Fitting a minibinder to an acyl carrier protein

How do you grip a surface that offers so few large side chains to hold? That is the chemical problem at this site on an acyl carrier protein from Alphaproteobacteria. Much of it is helix faced with alanine and glycine, with charged and aromatic residues scattered around and a short loop alongside. A binder has to follow that shape while making up for the water it strips from polar groups.

Here is the target: MANLEATPATSSPNFPAAELASILREHLIKVVRARFRRKGLPLPTSDDEVVVMVVELDSMTVVELLSNLDDLVPFKVTESVVKAGGYDTISAAVEHVVGRLAAKWAKHHSGVTV

And here is our starting binder, 74 residues long: SDEEVEVMRSVLRGVVKNVDDEEERLNVFRFLLKQQPEIMKKVVEKIKNGEAPEELQKFYEENKDKIEEMVKQN

Backbone model:
């Protein structure tokens, strides 16, 4: 009998850029739409237009959403990935946070793959 | 896919804008390229064709030889 049980592939997972960006973007859109609805202010129906609008996103709003990312990375997502002064747009927030996570990811996996 | 390329271009822009150390920027770029070479090669082509924000064009031009070597090796 030459059959052997195959082991699972052991390669490191790819940086989940699209999933991280999508989750953070989606949650920030919901927060902004709820805020504007409460104030009686209009927003575009298109999510693509909302994410580039100049809105005020304080750092605490973004920090509160970081726990939604914890299952996607092998390290704790801390407030250090959020700009202290906040962001003008959802797009800027997503770009900054995911960019900082990419840097942390690269450090984490370069130490793991030695 | 075109959507994955756009996301990764945005990630790279975030790295370039928010990581101050040039060596660290290049290390993150190299790591992303090794993980997803087809997507990252398309991102580099968009930068070369002028289809990227100024920050990414500057990053490429300042590191052209190193980036082209990394692309060739992957």
């Amino acid at each position: 009998m030459a059959n052997l049980e195959a082991t699972p592939a052991t390669s490191s997972p790819n940086f989940p850029a699209a999933e991280l960006a999508s989750i953070l973007r989606e949650h920030l859109i919901k927060v902004v739409r709820a805020r504007f609805r409460r104030k009686g202010l209009p927003l575009p129906t298109s999510d693509d237009e909302v994410v580039v609008m100049v809105v005020e996103l304080d750092s605490m709003t973004v920090v509160e959403l970081l726990s939604n990312l914890d299952d996607l990375v092998p390290f704790k997502v801390t407030e250090s990935v959020v700009k202290a002064g906040g962001y003008d747009t959802i797009s800027a927030a997503v770009e900054h946070v995911v960019g900082r996570l990419a840097a942390k990811w690269a450090k984490h996996h370069s130490g793991v793959t030695v | 896919s075109d959507e994955e390329v756009e996301v990764m271009r945005s990630v790279l822009r975030g790295v370039v804008k928010n990581v101050d150390d040039e060596e660290e920027r290049l290390n993150v770029f190299r790591f992303l390229l090794k993980q997803q070479p087809e997507i990252m090669k398309k991102v580099v082509e968009k930068i070369k064709n002028g289809e990227a924000p100024e920050e990414l064009q500057k990053f490429y031009e300042e590191n052209k030889d190193k980036i082209e070597e990394m692309v060739k090796q992957n």

All the structures are computed, and each change in binding is a model's judgment of the interface, with nothing measured.

At the start, the binder's first helix runs from Val7, against target Ala17 and Ala18, past target Phe15 and Gly99, to Asn18, against target His96. Along the way, binder Arg13 and Lys17 form salt bridges with target Glu95. The second helix covers the target from Ala102 to His109 and reaches the loop from Pro13 to Phe15. Each trial makes its replacements on the best design so far and is compared with it.

Trial 1. Introducing M8Q+N18D is predicted to lower binding sharply. In the first helix, Gln8 only grazes target Ala17, as methionine does. Asp18 keeps asparagine's contact with target His96, adding a hydrogen bond to it and a salt bridge with target Arg100. That sounds attractive, but binder Leu32 leaves target Phe15, and binder Gln35 loses its hydrogen bond to the backbone of target Pro13. The local gain may cost fit elsewhere, though we cannot separate the two replacements.

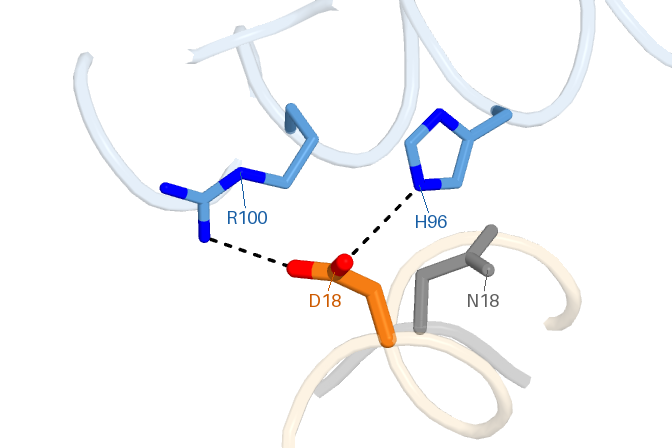
N18D beside target His96 and Arg100, with the old side chain in gray, the new one in orange and target residues in blue. Here and below, any dashes link polar atoms that lie close in one sampled model; the discussion ignores those that don't recur across predictions.

Trial 2. Next is the binder carrying G14A, which in the model falls far short of the best design so far. Gly14, in the first helix, sits just within reach of target Glu95 and Gly99. Alanine presses against Glu95, and binder Arg13 loses its close packing with that residue, while binder Val28 gains target Ala106. My inference is that the helices lie so close here that even a methyl group disturbs them.

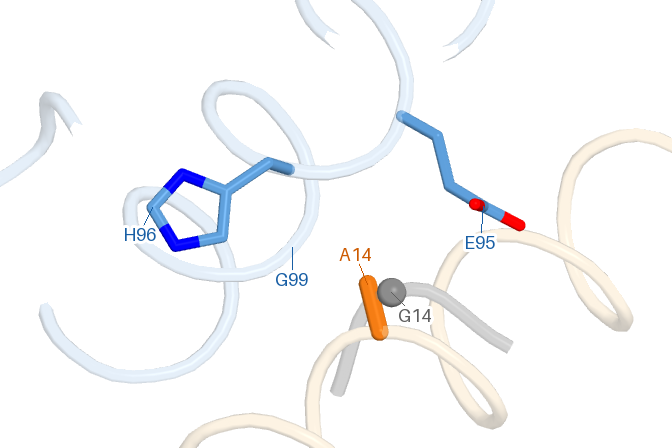
G14A with target Glu95, His96 and Gly99.

Trial 3. If we introduce V15H+L32Y, we see much looser predicted binding. Val15 rests on target Gly99, whereas histidine only brushes Gly99 and Ala103. In the second helix, Tyr32 keeps leucine's contact with target Phe15, reaches Trp105 and Ala102, and hydrogen-bonds to the Ala102 backbone. Meanwhile binder Lys17 loses its salt bridge and binder Val28 loses target Ala102. One or both rings may be too bulky for this shallow surface.

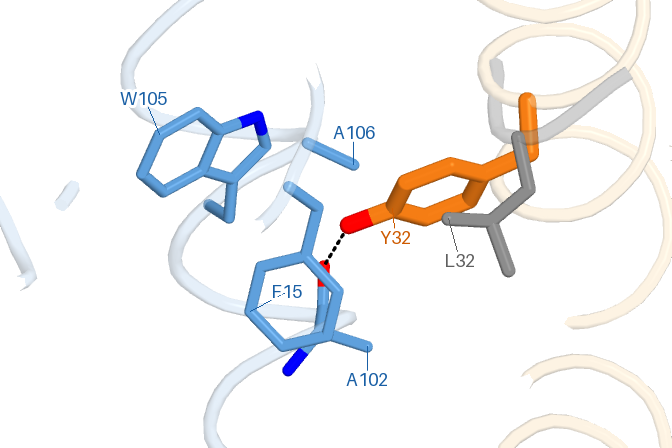
L32Y with target Phe15, Ala102, Trp105 and Ala106.

Trial 4. For R13Q+E24D, the model expects binding to fall. Gln13 still lies against target Glu95 but, being neutral, cannot form arginine's salt bridge. In the second helix, the shorter Asp24 preserves glutamate's salt bridge with target Lys107. The missing positive charge is the likelier cause, although the pair does not isolate it.

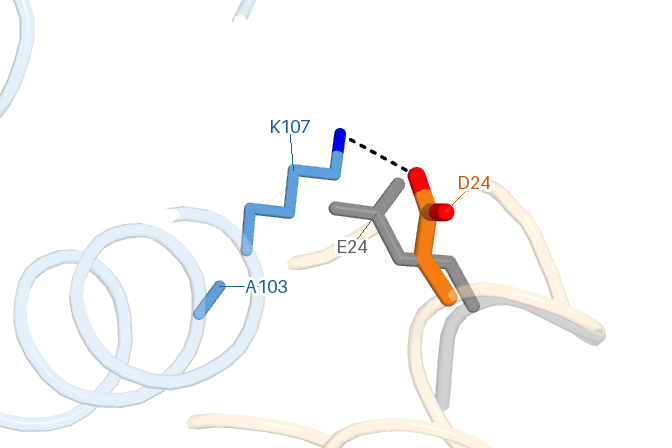
E24D with target Ala103 and Lys107.

Trial 5. The R13E variant is predicted to lose affinity for the target. Glutamate still touches target Glu95, but a salt bridge has become a meeting of two negative charges. With only one replacement, we have more direct evidence that this position benefits from a positive side chain.

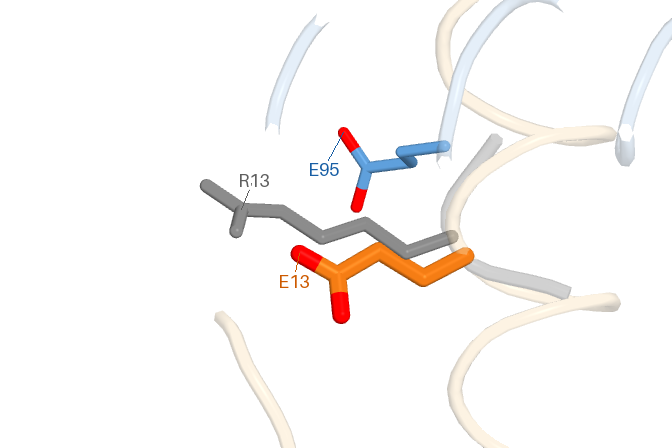
R13E next to target Glu95.

Trial 6. Introducing M8F+V15A lowers modelled binding a great deal. Phe8 settles against target Ala17, which methionine hardly reaches, and Ala15 keeps valine's contact with target Gly99. Farther away, binder Gln35 gains contact with target Phe15 but loses its hydrogen bond to Pro13, while binder Leu32 and Gln36 let go of target Phe15 and Asn14, respectively. Either replacement could be shifting how the binder meets that loop.

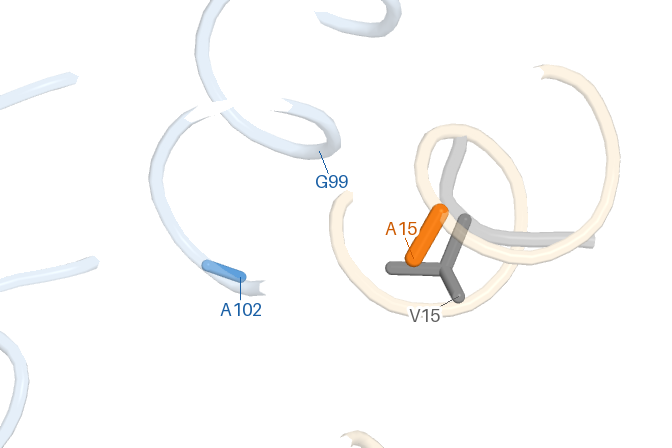
V15A with target Gly99 and Ala102.

Trial 7. Here is the binder carrying V11Y+F31W, which is computed to underperform the best design so far by a wide margin. Val11 ordinarily sits against target Phe15, and Phe31, in the second helix, against target Trp105, Ala106 and His109. With both enlarged, the model cannot place the binder reliably, so we have no new contacts to interpret. Crowding is plausible at either position.

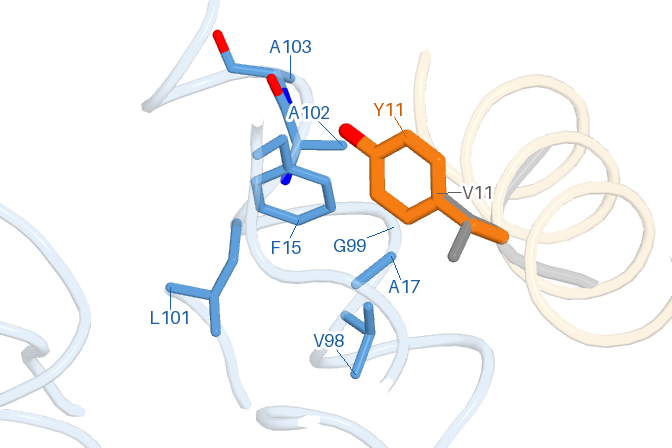
V11Y, with the variant laid onto the earlier design's pose, near target Phe15, Ala17, Val98, Gly99 and Ala102.

Trial 8. If we introduce N18E, predicted binding becomes much looser. Where asparagine simply touches target His96, glutamate hydrogen-bonds to it and also reaches target Arg100. Binder Ser10 gains a hydrogen bond to target Glu95 too. These contacts do not explain the loss. Both acids tried at position 18 accompany large drops, so perhaps a carboxylate costs too much to dehydrate here.

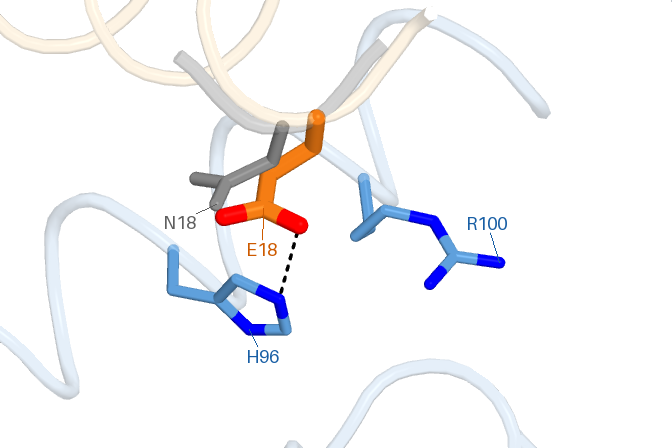
N18E with target His96 and Arg100.

Trial 9. For F31W+Q35L, the model expects binding to fall steeply. Tryptophan enlarges the ring facing target Trp105, Ala106 and His109. Leucine removes the amide with which binder Gln35 hydrogen-bonds to target Trp105 and the backbone of Pro13 and Phe15. Again, no dependable arrangement emerges. Trp31 is common to this trial and trial 7, which makes it a suspect, but it never appears alone.

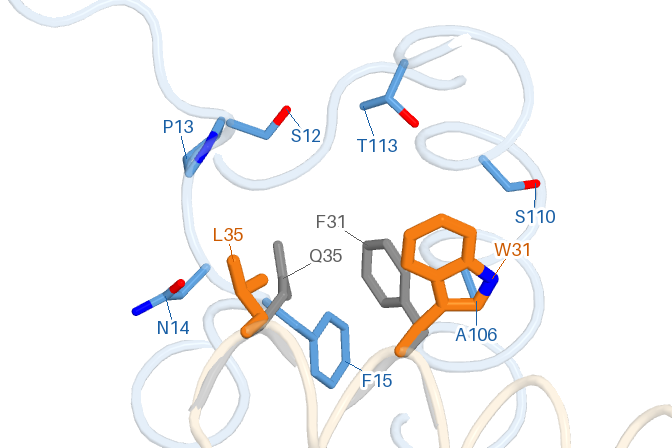
F31W+Q35L, with the variant laid onto the earlier design's pose, near target Pro13, Asn14, Phe15, Ala106 and Ser110.

Trial 10. The V7E variant is expected to lose a great deal of affinity. Glutamate meets the same target residues as valine, Ala17 and Ala18, so the contacts alone do not account for the drop. The chemistry suggests a reason: alanine methyl groups suit a hydrophobic neighbor and offer nothing to a charge.

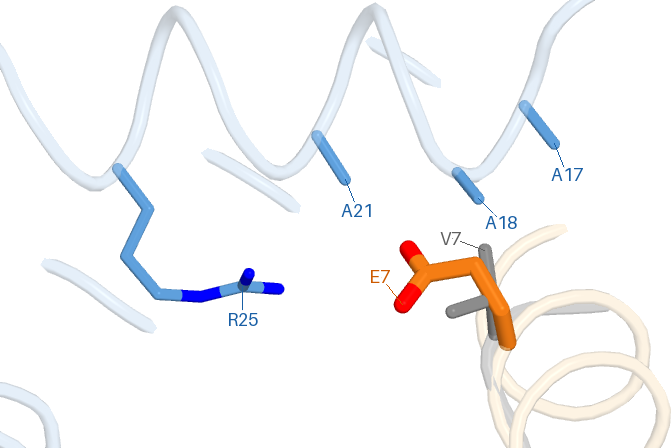
V7E with target Ala17, Ala18, Ala21 and Arg25.

Trial 11. Introducing F31Y is predicted to lower binding. Tyrosine keeps phenylalanine's contacts with target Trp105, Ala106 and His109, and binder Val28 picks up Ala106. The added hydroxyl finds no hydrogen bond to the target, so it may bring bulk and polarity without any return.

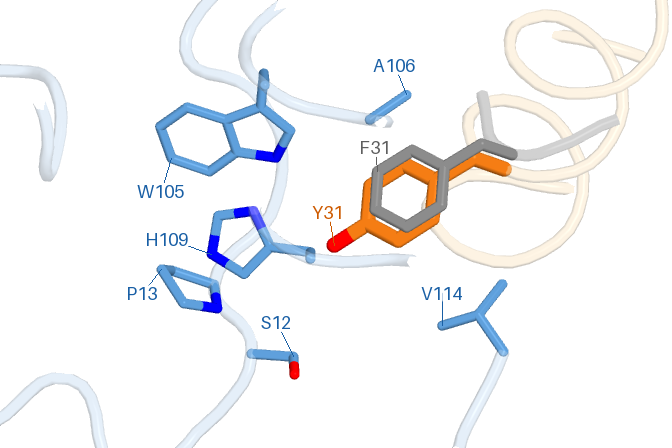
F31Y with target Pro13, Trp105, Ala106 and His109.

Trial 12. Now the binder carries F31V, and in the prediction it outperforms the best design so far. Valine gives up the ring's contacts with target Trp105 and His109, keeping only Ala106. In exchange, binder Val28 reaches Ala106 and binder Gln35 nestles against Trp105. A smaller side chain probably lets the second helix settle more comfortably, which fits the losses seen with tyrosine and tryptophan. We carry F31V forward.

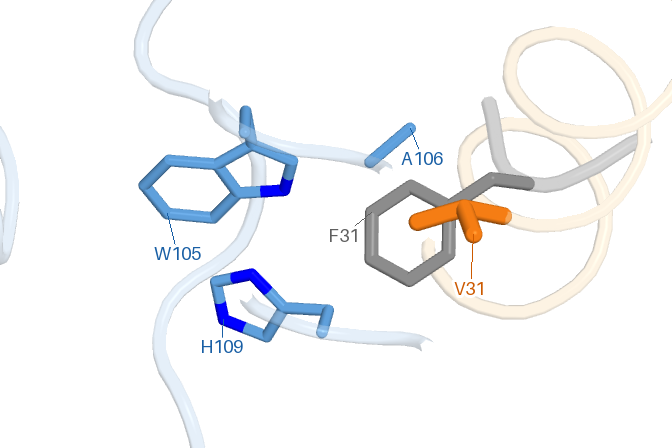
F31V with target Trp105, Ala106 and His109.

Trial 13. If we introduce V19E+Q35S, predicted binding stays about steady. Val19, in the loop after the first helix, is at the fringe of target Arg100 and Ala103; glutamate forms a salt bridge with the former and lies against the latter. Ser35 still touches target Trp105 but loses glutamine's hydrogen bonds and its contact with Asn14. Binder Asn18 gains a hydrogen bond to the backbone of target His96, and binder Val31 reaches Trp105. Gains and losses may cancel, and we keep neither replacement.

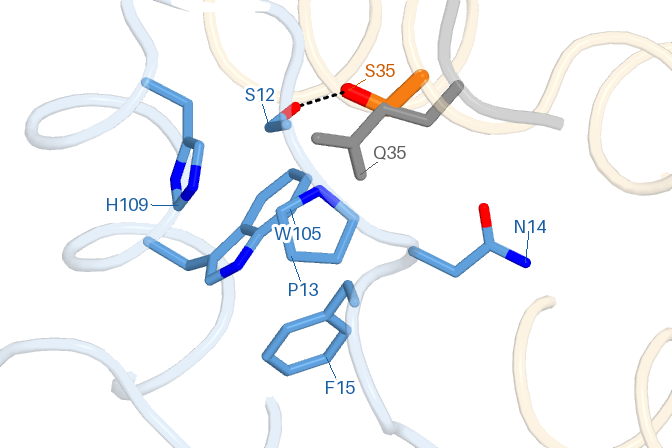
Q35S with target Pro13, Asn14, Phe15, Trp105 and His109.

Trial 14. For V11M+E24R, the model expects a large fall in binding. Methionine lengthens the side chain facing target Phe15, and arginine puts a positive charge where glutamate pairs with target Lys107. The binder's placement becomes uncertain, so crowding and repulsion are both only inferences.

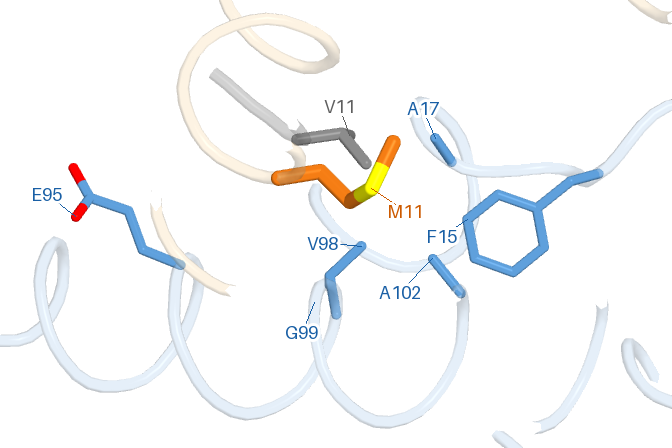
V11M with target Phe15, Ala17, Val98, Gly99 and Ala102.

Trial 15. The V11H+R13N variant suffers a large loss of computed affinity. His11 keeps valine's contact with target Phe15 and adds Ala17, while Asn13 drops arginine's hold on target Glu95. Binder Val7 and Val15 lose their partners as well. New contacts, from binder Asn18, Val19 and Asn27 to target Glu95, Ala103 and Ala106 respectively, apparently do not compensate. The first helix seems to shift, through either replacement or both.

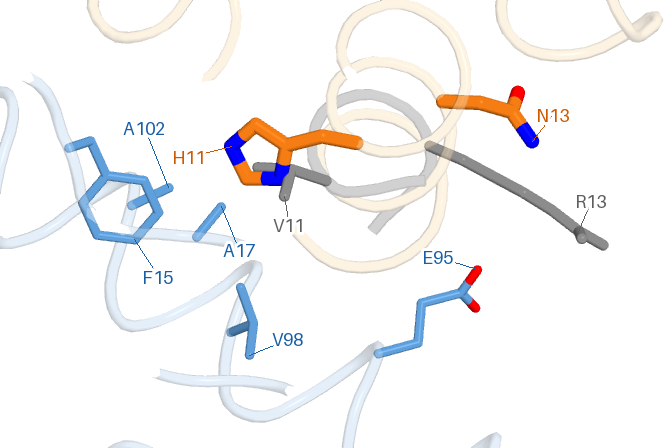
V11H+R13N with target Phe15, Ala17, Glu95, Val98 and Ala102.

Trial 16. Introducing R9A+N18S is predicted to raise binding. Position 9, in the first helix, has no lasting contact with the target as either arginine or alanine. Ser18 keeps asparagine's contact with target His96 and adds Arg100. A small neutral side chain may fit here without the cost we suspected for the acids, but alanine could also help indirectly, by favoring the helix. We carry both forward, alongside F31V.

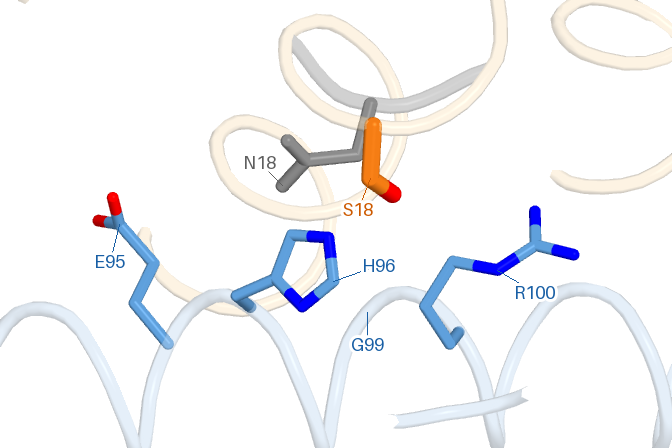
N18S with target Glu95, His96, Gly99 and Arg100.

Trial 17. Here the binder carries N27I, and it is predicted to underperform the best design so far. In the second helix, Asn27 now hydrogen-bonds to target Ser110. Isoleucine cannot make that bond and scarcely reaches the serine, so we probably lose a polar contact without gaining useful packing.

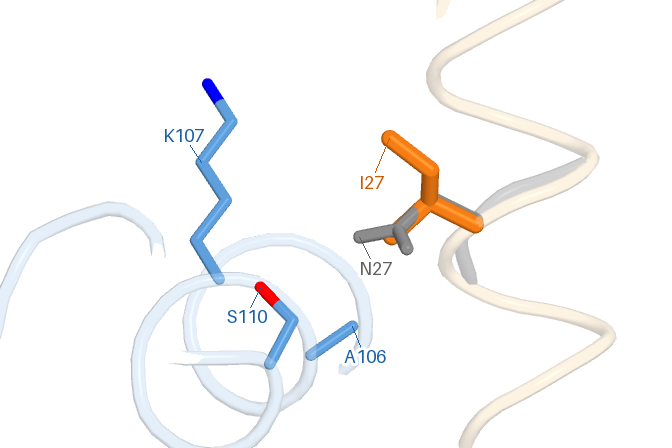
N27I with target Ala106, Lys107 and Ser110.

Trial 18. If we introduce S10H, modelled binding holds roughly steady. In the first helix, histidine only skims target Glu95, much as serine does. Binder Val11 trades target Phe15 for Val98, and binder Lys17 loses its salt bridge with Glu95, so the interface seems able to absorb some rearrangement. We stay with serine.

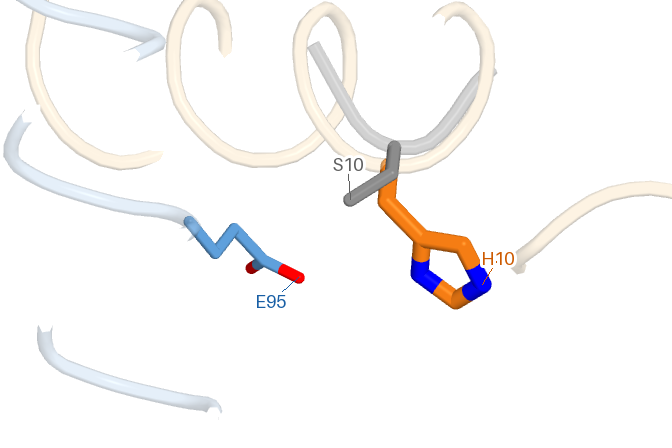
S10H next to target Glu95.

Trial 19. For V7P+E24K, the model expects binding to fall sharply, and it finds no trustworthy way to seat the binder. Proline replaces the valine against target Ala17 and Ala18 and removes a backbone hydrogen-bond donor within the first helix. Lysine replaces the glutamate paired with target Lys107. Either could be responsible, although this echoes the loss that accompanies arginine at position 24.

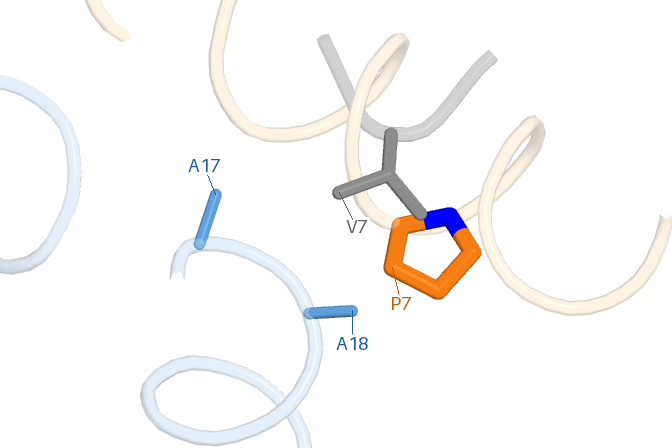
V7P with target Ala17 and Ala18.

The best design overall is the one from trial 16, which carries R9A+N18S+F31V. Its modelled interface is confident, and its predicted binding is far better than that of the starting binder.

Here is its sequence: SDEEVEVMASVLRGVVKSVDDEEERLNVFRVLLKQQPEIMKKVVEKIKNGEAPEELQKFYEENKDKIEEMVKQN

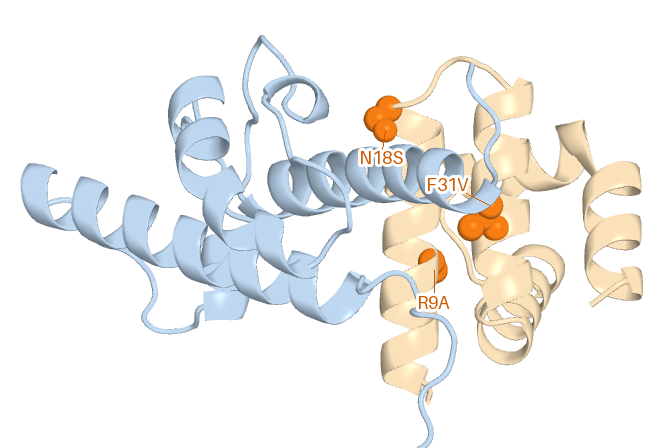
The final complex, with the target in pale blue, the binder in pale orange and the side chains that differ from the start as orange spheres.

So what does this target want? The predictions favor compact hydrophobic side chains along the middle of the interface. Binder Val7 covers target Ala17 and Ala18, Val11 and Leu32 meet target Phe15, Val15 lies over target Gly99, and Val28 and Val31 cover the target's alanines at 102, 103 and 106. They favor glycine over alanine at binder position 14, and valine over an aromatic ring at 31. Small, neutral serine appears to suit position 18, though its benefit is never separated from that of Ala9.

Around that core, they favor matched polar partners: a positive side chain at binder position 13 for target Glu95, an acid at 24 for target Lys107, and a hydrogen-bonding residue at 27 for target Ser110. Binder Lys17 also pairs with Glu95, and Gln35 bonds to the target's loop and Trp105, but both interactions can disappear in variants whose predicted binding holds.

They argue against acids at binder positions 7, 13 and 18 and extra bulk at 14 and 31. Less firmly, because these come only in paired replacements, they argue against larger residues at 11 and positive charge at 24. On this surface, the predictions favor side chains small enough to let both helices sit close, even when a larger one offers more contacts.